Mutational analysis of a helical minibinder against the UPF0235 protein SVA_2204

The chosen site on the bacterial UPF0235 protein SVA_2204 posed a problem of mixed chemistry. Its strands placed small hydrophobic side chains among lysines and arginines, while the neighbouring loops offered glycine, proline, serine and exposed backbone. A binder had to cover the nonpolar patches while accommodating the charged and polar groups beside them.

Target sequence: MRLNVKVVPGASRSGIAGWLGEVLKVRVAAPPEGGRANAAVERLIAEALGLPRAQVRLISGASSARKTLEIAGMAEREVLARLKGGEGE

Starting binder, 90 residues: SSLSEAEIRAEYSRIADALFELDEMLERGELDAEDVRFLLELARDNPKLFELAQRILEAHEAGDVEAFFRYNDRMIEVRAKAYEEALRAQ

Predicted structure:
Amino acid sequence: MRLNVKVVPGASRSGIAGWLGEVLKVRVAAPPEGGRANAAVERLIAEALGLPRAQVRLISGASSARKTLEIAGMAEREVLARLKGGEGE
Amino acid sequence: SSLSEAEIRAEYSRIADALFELDEMLERGELDAEDVRFLLELARDNPKLFELAQRILEAHEAGDVEAFFRYNDRMIEVRAKAYEEALRAQ
Repeated sequence: MRLNVKVVPGASRSGIAGWLGEVLKVRVAAPPEGGRANAAVERLIAEALGLPRAQVRLISGASSARKTLEIAGMAEREVLARLKGGEGE
Repeated sequence: SSLSEAEIRAEYSRIADALFELDEMLERGELDAEDVRFLLELARDNPKLFELAQRILEAHEAGDVEAFFRYNDRMIEVRAKAYEEALRAQ
């Protein structure tokens, strides 16, 4: 399934803050350069879902605040259910 | 250069945290003009970021939620580029 996120890189800490409509709000401590923030977003979402890192991949928006992740091996219903309780850290 | 890496990280992380919180404050009905003016103060030394913070404030005062989110998104992107440039220059 595909997950739309809004990402702020280089924040004081990483975390998921909830939903802005159908877009998940995410911050990461990793700086934006060299794809480090993008990799941190993938790790954060994989950890929040309890999935292997390889099952969460950025597929669009590499240089944009708004990005799309592809999540393999979990149905959209379950992804959304797990992320509803992910506000904060 | 004039700022250490630690000082650059501290300056930019304060801007990032403020931008991250503004959307939540707006959705809760807790955002006031003072919160956005704090963003202006944080951005005072970068003309592009300061201008975007001014547009965020104007959108908030006008009740223009779409413009608020549009300028917030743009400021996140412009900040990310400025941060990368600052880190490379040291």

All structures and outcomes described here came from computed predictions, and no affinity was measured. The binder faced the target with its first and fourth helices. In each round, mutations were made in the binder and compared with the template, the best design up to that point.

Round 1. In F20Y/E27M, the original Phe20 had packed against target Val8, Ala17, Lys25, Val26 and Arg27, and Glu27 against target Leu20. Scored against the template, the variant was predicted to bind worse. No reliable complex emerged. The tyrosine hydroxyl may have fitted poorly among the target's strands, although the methionine could also have contributed.

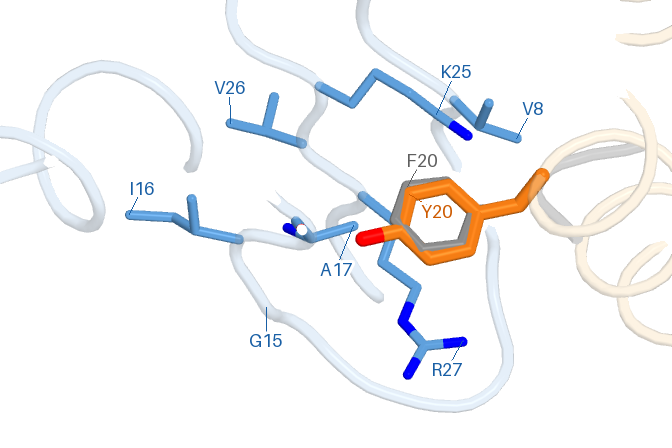
F20Y near target Val8, Ala17, Lys25 and Arg27, with the old side chain in gray, the new one in orange and target residues in blue. The close-ups each come from a single predicted structure, whose polar contacts are dashed; the text goes by what most predictions agree on, which may be fewer bonds.

Round 2. E77P/Y83R replaced Glu77, which hydrogen-bonded to target Ser64 and the Ala65 backbone, and Tyr83, which lay against target Pro31 and Pro32. Introducing the pair sharply lowered predicted binding. The binder's position became uncertain. Proline probably disrupted the fourth helix, and arginine may have been a poor substitute for an aromatic face against prolines.

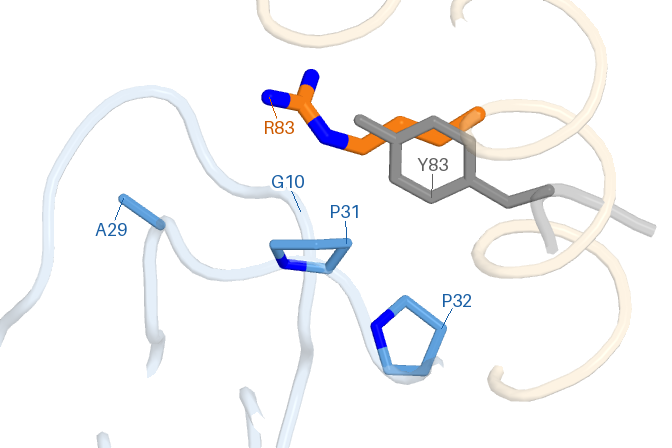
Y83R beside target Gly10, Ala29, Pro31 and Pro32.

Round 3. Y12L/E84Y altered Tyr12, which grazed target Gly10, and Glu84, which contacted target Pro32 and hydrogen-bonded to the Glu33 backbone. Here, modelled binding became far worse. Without a dependable structure, lost loop contacts could not be distinguished from disturbed packing within the binder.

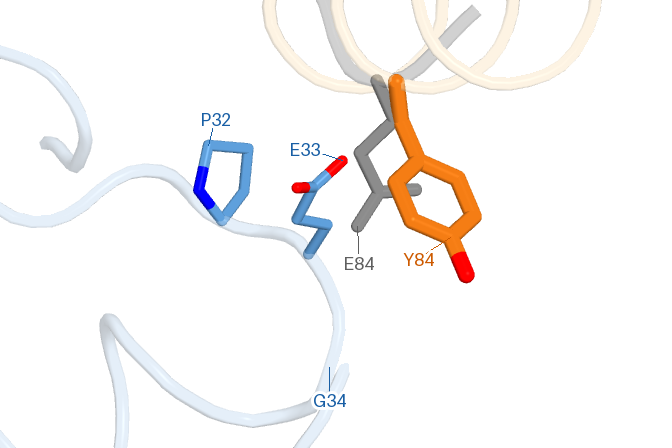
E84Y, superposed on the template's pose, near target Pro32, Glu33 and Gly34.

Round 4. F20W/A80M enlarged both Phe20, on the target's strands, and Ala80, which rested on target Pro32. The variant's predicted binding was judged far worse. No convincing arrangement was found, suggesting that at least one position lacked room for a larger side chain.

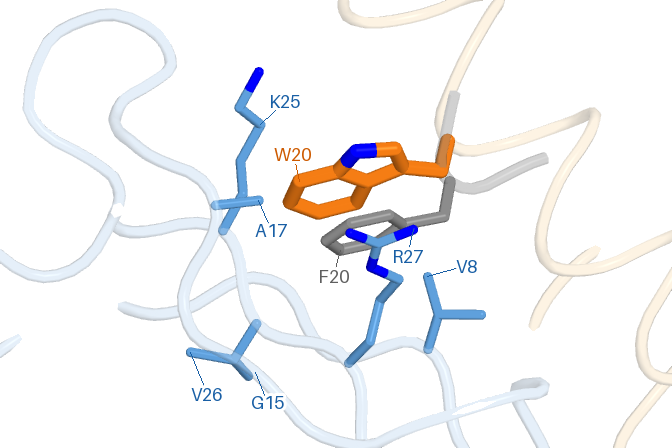
F20W among target Val8, Ala17, Lys25, Val26 and Arg27.

Round 5. E24L/F69E changed Glu24, in marginal contact with target Ala17 and Lys25, and Phe69, which packed on target Leu20. These mutations greatly raised predicted binding, and the variant became the template. Leu24 lay against target Lys25, while Glu69 lightly touched target Lys6 and Arg66. Leucine plausibly suited the lysine's aliphatic stem and glutamate the nearby positive charge, but their contributions were not separated.

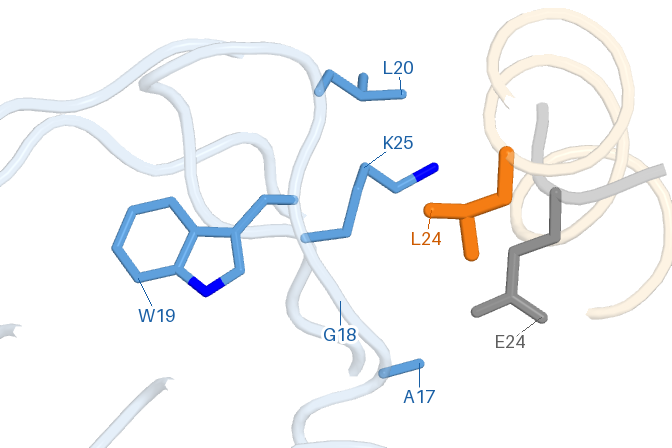
E24L near target Ala17, Leu20 and Lys25.

Round 6. A16F/F20W replaced Ala16, which touched target Ala11, together with Phe20 on the strands. With this pair, computed binding became far worse. Phe16 reached target Val8, Pro9 and Gly10. Trp20 retained the same packing partners but lost a backbone hydrogen bond to target Lys25, and Leu24 also left that lysine. The added bulk may have displaced the first helix.

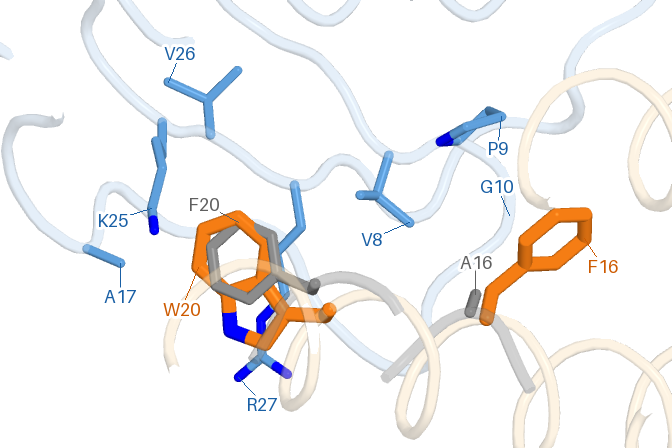
A16F/F20W against target Val8, Pro9, Gly10, Lys25 and Arg27.

Round 7. E27S/E84N shortened Glu27, which packed on target Leu20, and Glu84, which met target Pro32 and Glu33. Against the template, predicted binding was judged better, and both mutations were carried forward. Ser27 only brushed the leucine, Asn84 preserved the loop contacts, and binder Arg88 gained a salt bridge to target Glu33. Removing a negative charge near that glutamate may have helped, though neither mutation was tested alone.

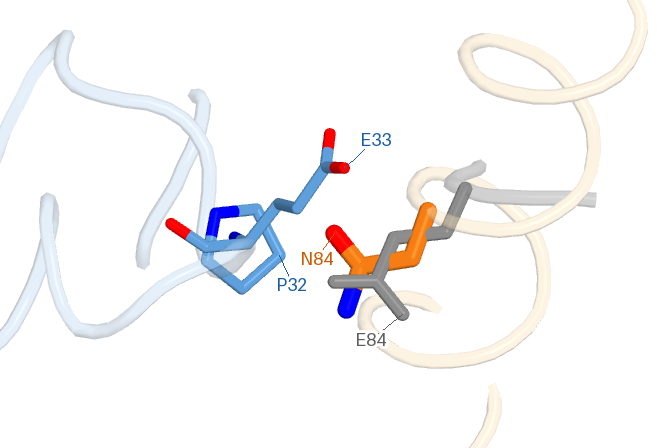
E84N beside target Pro32 and Glu33.

Round 8. F50R/N84E changed Phe50, in the third helix and without stable target contacts, and Asn84, which contacted target Pro32 and Glu33. Introducing them lowered modelled binding substantially. Glu84 kept those contacts but brought its charge close to that of Glu33, while Arg50 stayed clear of the target. Repulsion was one possible cause; another was that arginine disturbed the binder's hydrophobic packing.

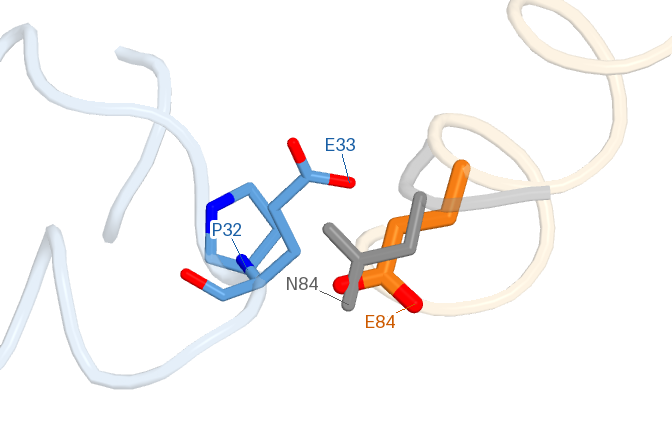
N84E next to target Pro32 and Glu33.

Round 9. I76R/R79Y replaced Ile76, which packed on target Val8 and Ala65, and Arg79, which hydrogen-bonded to the target Pro9 backbone. In this case, expected binding became far worse. Tyr79 maintained the hydrogen bond, but Arg76 approached the like charge of target Lys6, and binder Phe20 lost contact with Val8. A cation was probably ill suited to this nonpolar spot bordered by lysine.

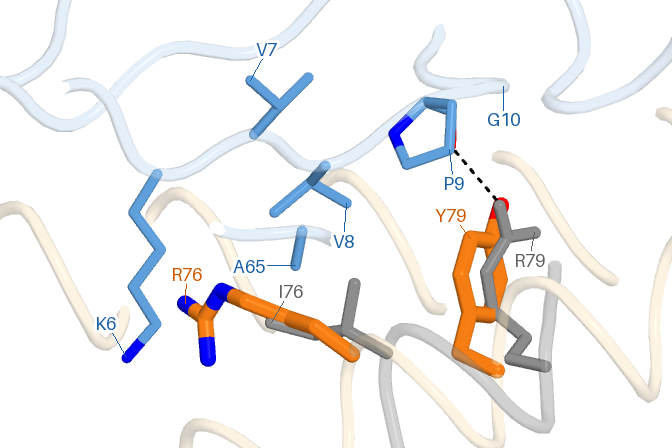
I76R/R79Y near target Lys6, Val8, Pro9 and Ala65.

Round 10. R9Y/N84E altered Arg9, which had no persistent contact in this template, and Asn84 on the target's Pro32–Glu33 loop. The variant was predicted to bind far worse. Tyr9 packed on target Gly10 and hydrogen-bonded to the backbones of Ala11 and Ala29, whereas Glu84 lost its hydrogen bond and sat near the charge of Glu33. The new contacts may have come at the expense of the fit elsewhere.

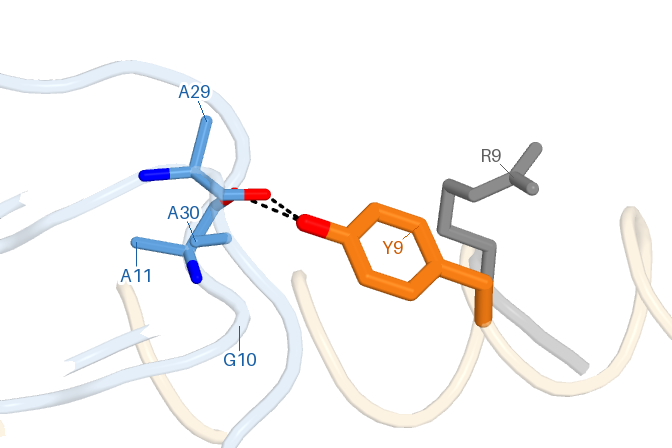
R9Y beside target Gly10, Ala11, Ala29 and Ala30.

Round 11. N72D/K81R changed Asn72, which hydrogen-bonded to target Lys6, and Lys81, which made no lasting contact. The pair markedly lowered predicted binding. Asp72 formed a salt bridge with Lys6 and Arg81 remained free, but binder Phe20 lost target Val8 and Lys25. The ion pair may not have repaid the cost of desolvating another carboxylate beside binder Asp23 and Asp73.

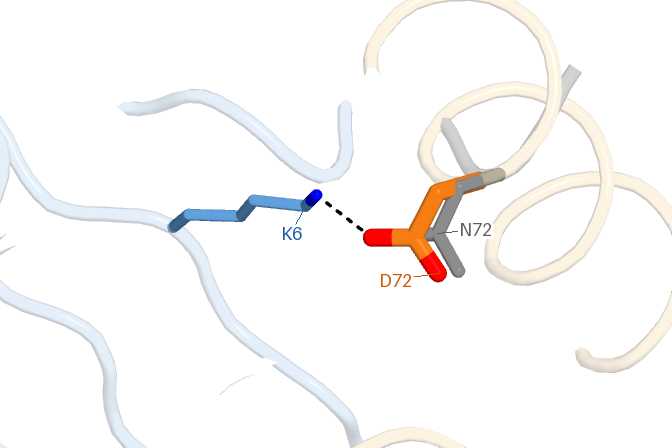
N72D with target Lys6.

Round 12. N72D/N84E made acids of Asn72, the partner of target Lys6, and Asn84, the partner of target Pro32 and Glu33. For this combination, modelled binding became far worse. Asp72 again paired with Lys6, and Glu84 kept the loop contacts. Several first-helix contacts disappeared, but the local interactions did not account for the decline.

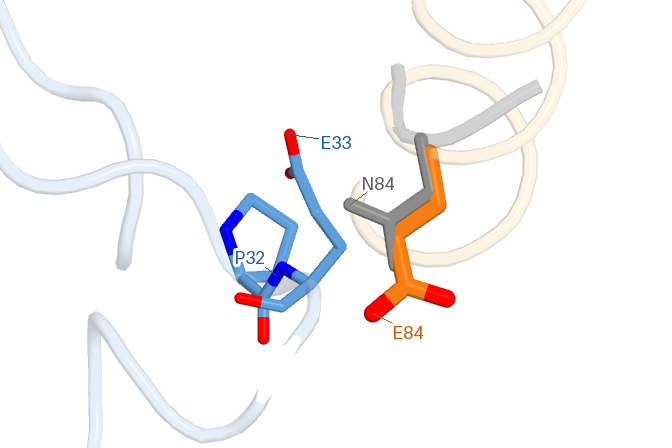
N84E against target Pro32 and Glu33.

Round 13. D23A/N72L replaced Asp23, which formed salt bridges with target Lys6 and Lys25, and Asn72, also bonded to Lys6. Predicted binding was judged far worse than the template's. No trustworthy complex resulted. Two nonpolar replacements probably left the lysines short of polar partners.

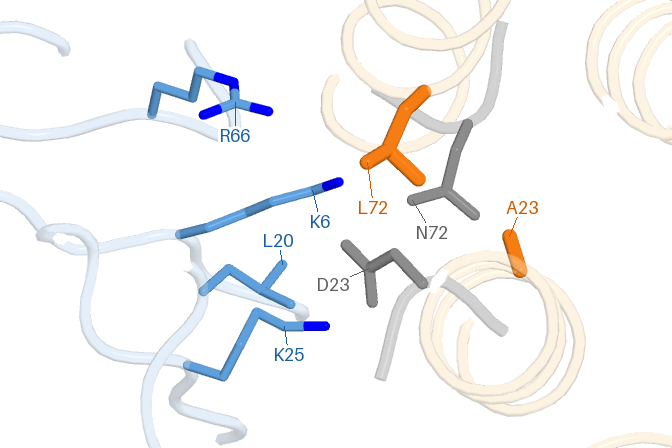
D23A/N72L, superposed on the template's pose, near target Lys6, Leu20, Lys25 and Arg66.

Round 14. E77H/R88H changed Glu77, bonded to target Ser64 and the Ala65 backbone, and Arg88, paired with target Glu33. Introducing the histidines greatly lowered computed binding. Neither maintained contact with the target. Histidine, being less extended and largely uncharged, seemed unable to reproduce either interaction.

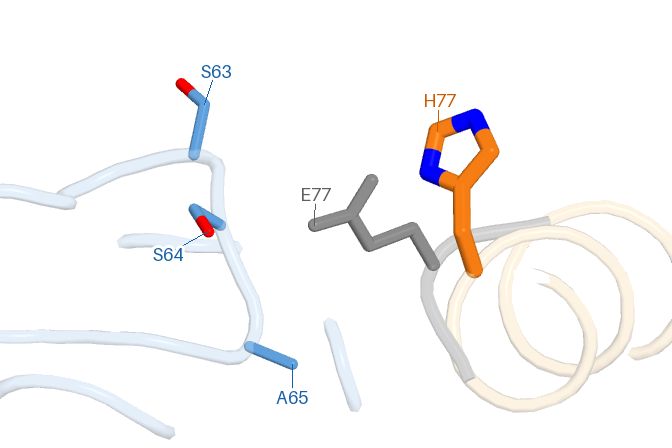
E77H near target Ser63, Ser64 and Ala65.

Round 15. R79M/N84E replaced Arg79, hydrogen-bonded to the target Pro9 backbone, and Asn84, on target Pro32 and Glu33. With these mutations, predicted binding improved, and the variant became the template. Met79 skimmed target Val8 and Pro9, and Glu84 packed on Glu33. Binder Leu24 gained target Ala17, and binder Glu69 gained target Leu20. Removing a cation near a basic surface may have helped, but the contacts gave no clear explanation. Glu84 was evidently tolerable, so repulsion alone was unlikely to explain its earlier results.

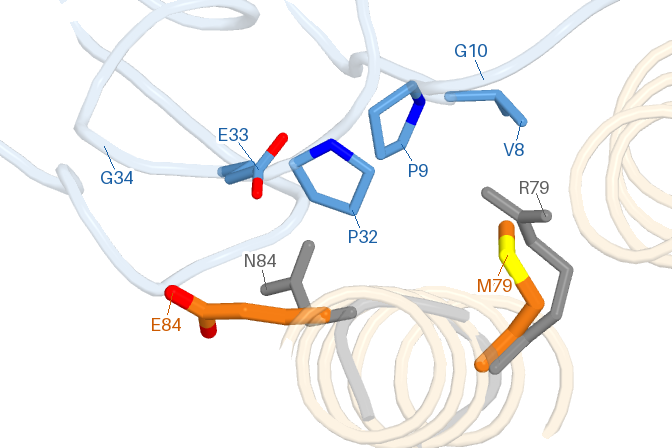
R79M/N84E near target Val8, Pro9, Pro32 and Glu33.

Round 16. A16Y/E77S altered Ala16, against target Ala11, and Glu77, bonded to target Ser64 and Ala65. The variant's modelled binding was judged far worse. Tyr16 lay on target Val8, Pro9 and Gly10, as phenylalanine had, while Ser77 lost its hold on the target. Crowding at one position and insufficient reach at the other were both plausible.

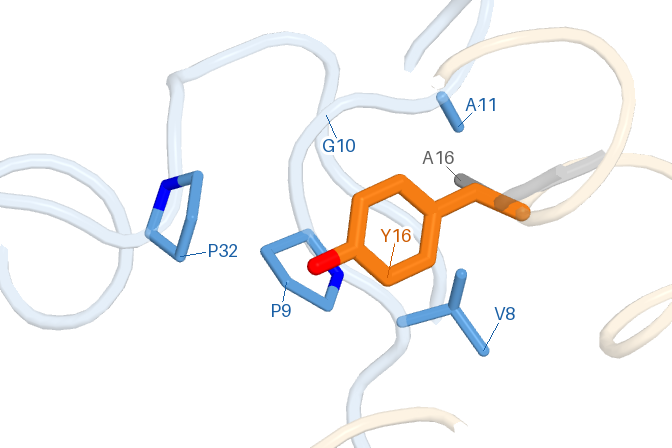
A16Y near target Val8, Pro9, Gly10 and Ala11.

Round 17. D32T/K81R changed Asp32, in a binder loop, and Lys81, neither of which consistently touched the target. Introducing them left predicted binding essentially intact, and the template was retained. The replacements also stayed out of the interface. This tolerance of Arg81 pointed to Asp72 as the likelier cause of the loss in round 11.

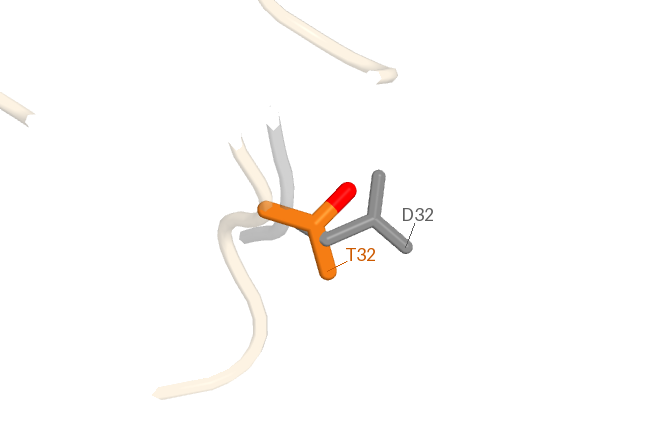
D32T, with no target residue close enough to be drawn.

Round 18. L40I/N72D replaced Leu40, in the second helix away from the interface, and Asn72, bonded to target Lys6. Here, expected binding became worse. Ile40 made no stable contact, Asp72 again formed its salt bridge, and binder Glu69 left target Leu20. Every Asp72 variant had now fallen short, suggesting a preference for the neutral amide, although that mutation was never isolated.

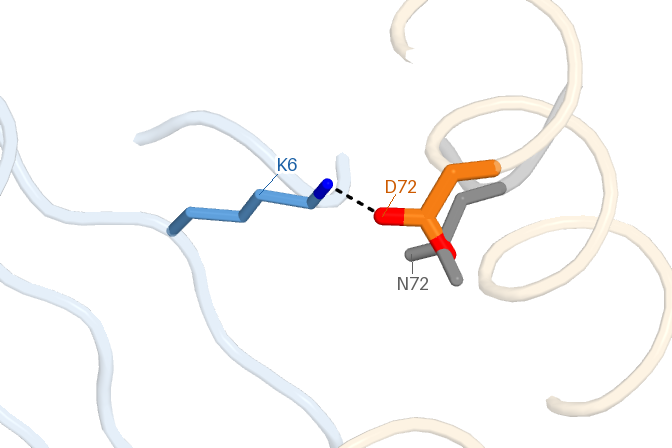
N72D beside target Lys6.

The best design was that of round 15, carrying E24L/E27S/F69E/R79M, with position 84 restored to glutamate. Its interface was modelled with confidence, and it was predicted to bind far better than the starting design.

Final binder: SSLSEAEIRAEYSRIADALFELDLMLSRGELDAEDVRFLLELARDNPKLFELAQRILEAHEAGDVEAFERYNDRMIEVMAKAYEEALRAQ

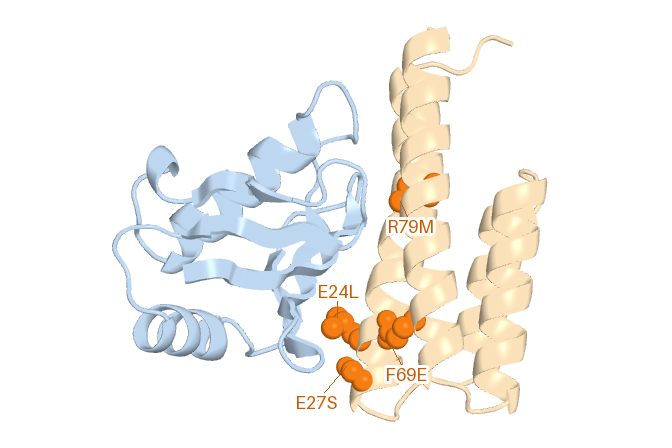
The final complex, with the target in pale blue, the binder in pale orange and side chains that differ from the start as orange spheres.

Taken together, the predictions favored a closely fitted hydrophobic centre with polar partners around it, although paired mutations left individual preferences uncertain. Binder Phe20 covered the target's strands, supported by Leu24 on target Ala17 and Ile76 on target Val8 and Ala65. Binder Asp23, Glu69 and Asp73 supplied carboxylates to target Lys6, Lys25 and Arg66, and Glu21 to target Arg27, while position 72 fared best as neutral asparagine. Along the target's loops, the favored design used Asp17 to hydrogen-bond to Ser12, the long Glu77 to reach Ser64, small alanines at 16 and 80, and aromatic Tyr83 against Pro31 and Pro32. Serine at 27 and methionine at 79 accompanied gains, and position 84 accepted either asparagine or glutamate, depending on context.

The predictions disfavored variants with larger residues at binder positions 16, 20 or 80, a cation at 76, aspartate at 72, nonpolar residues at both 23 and 72, or proline, histidine or serine at 77. They favored preserving the existing fit over adding bulk or charge for the sake of another contact.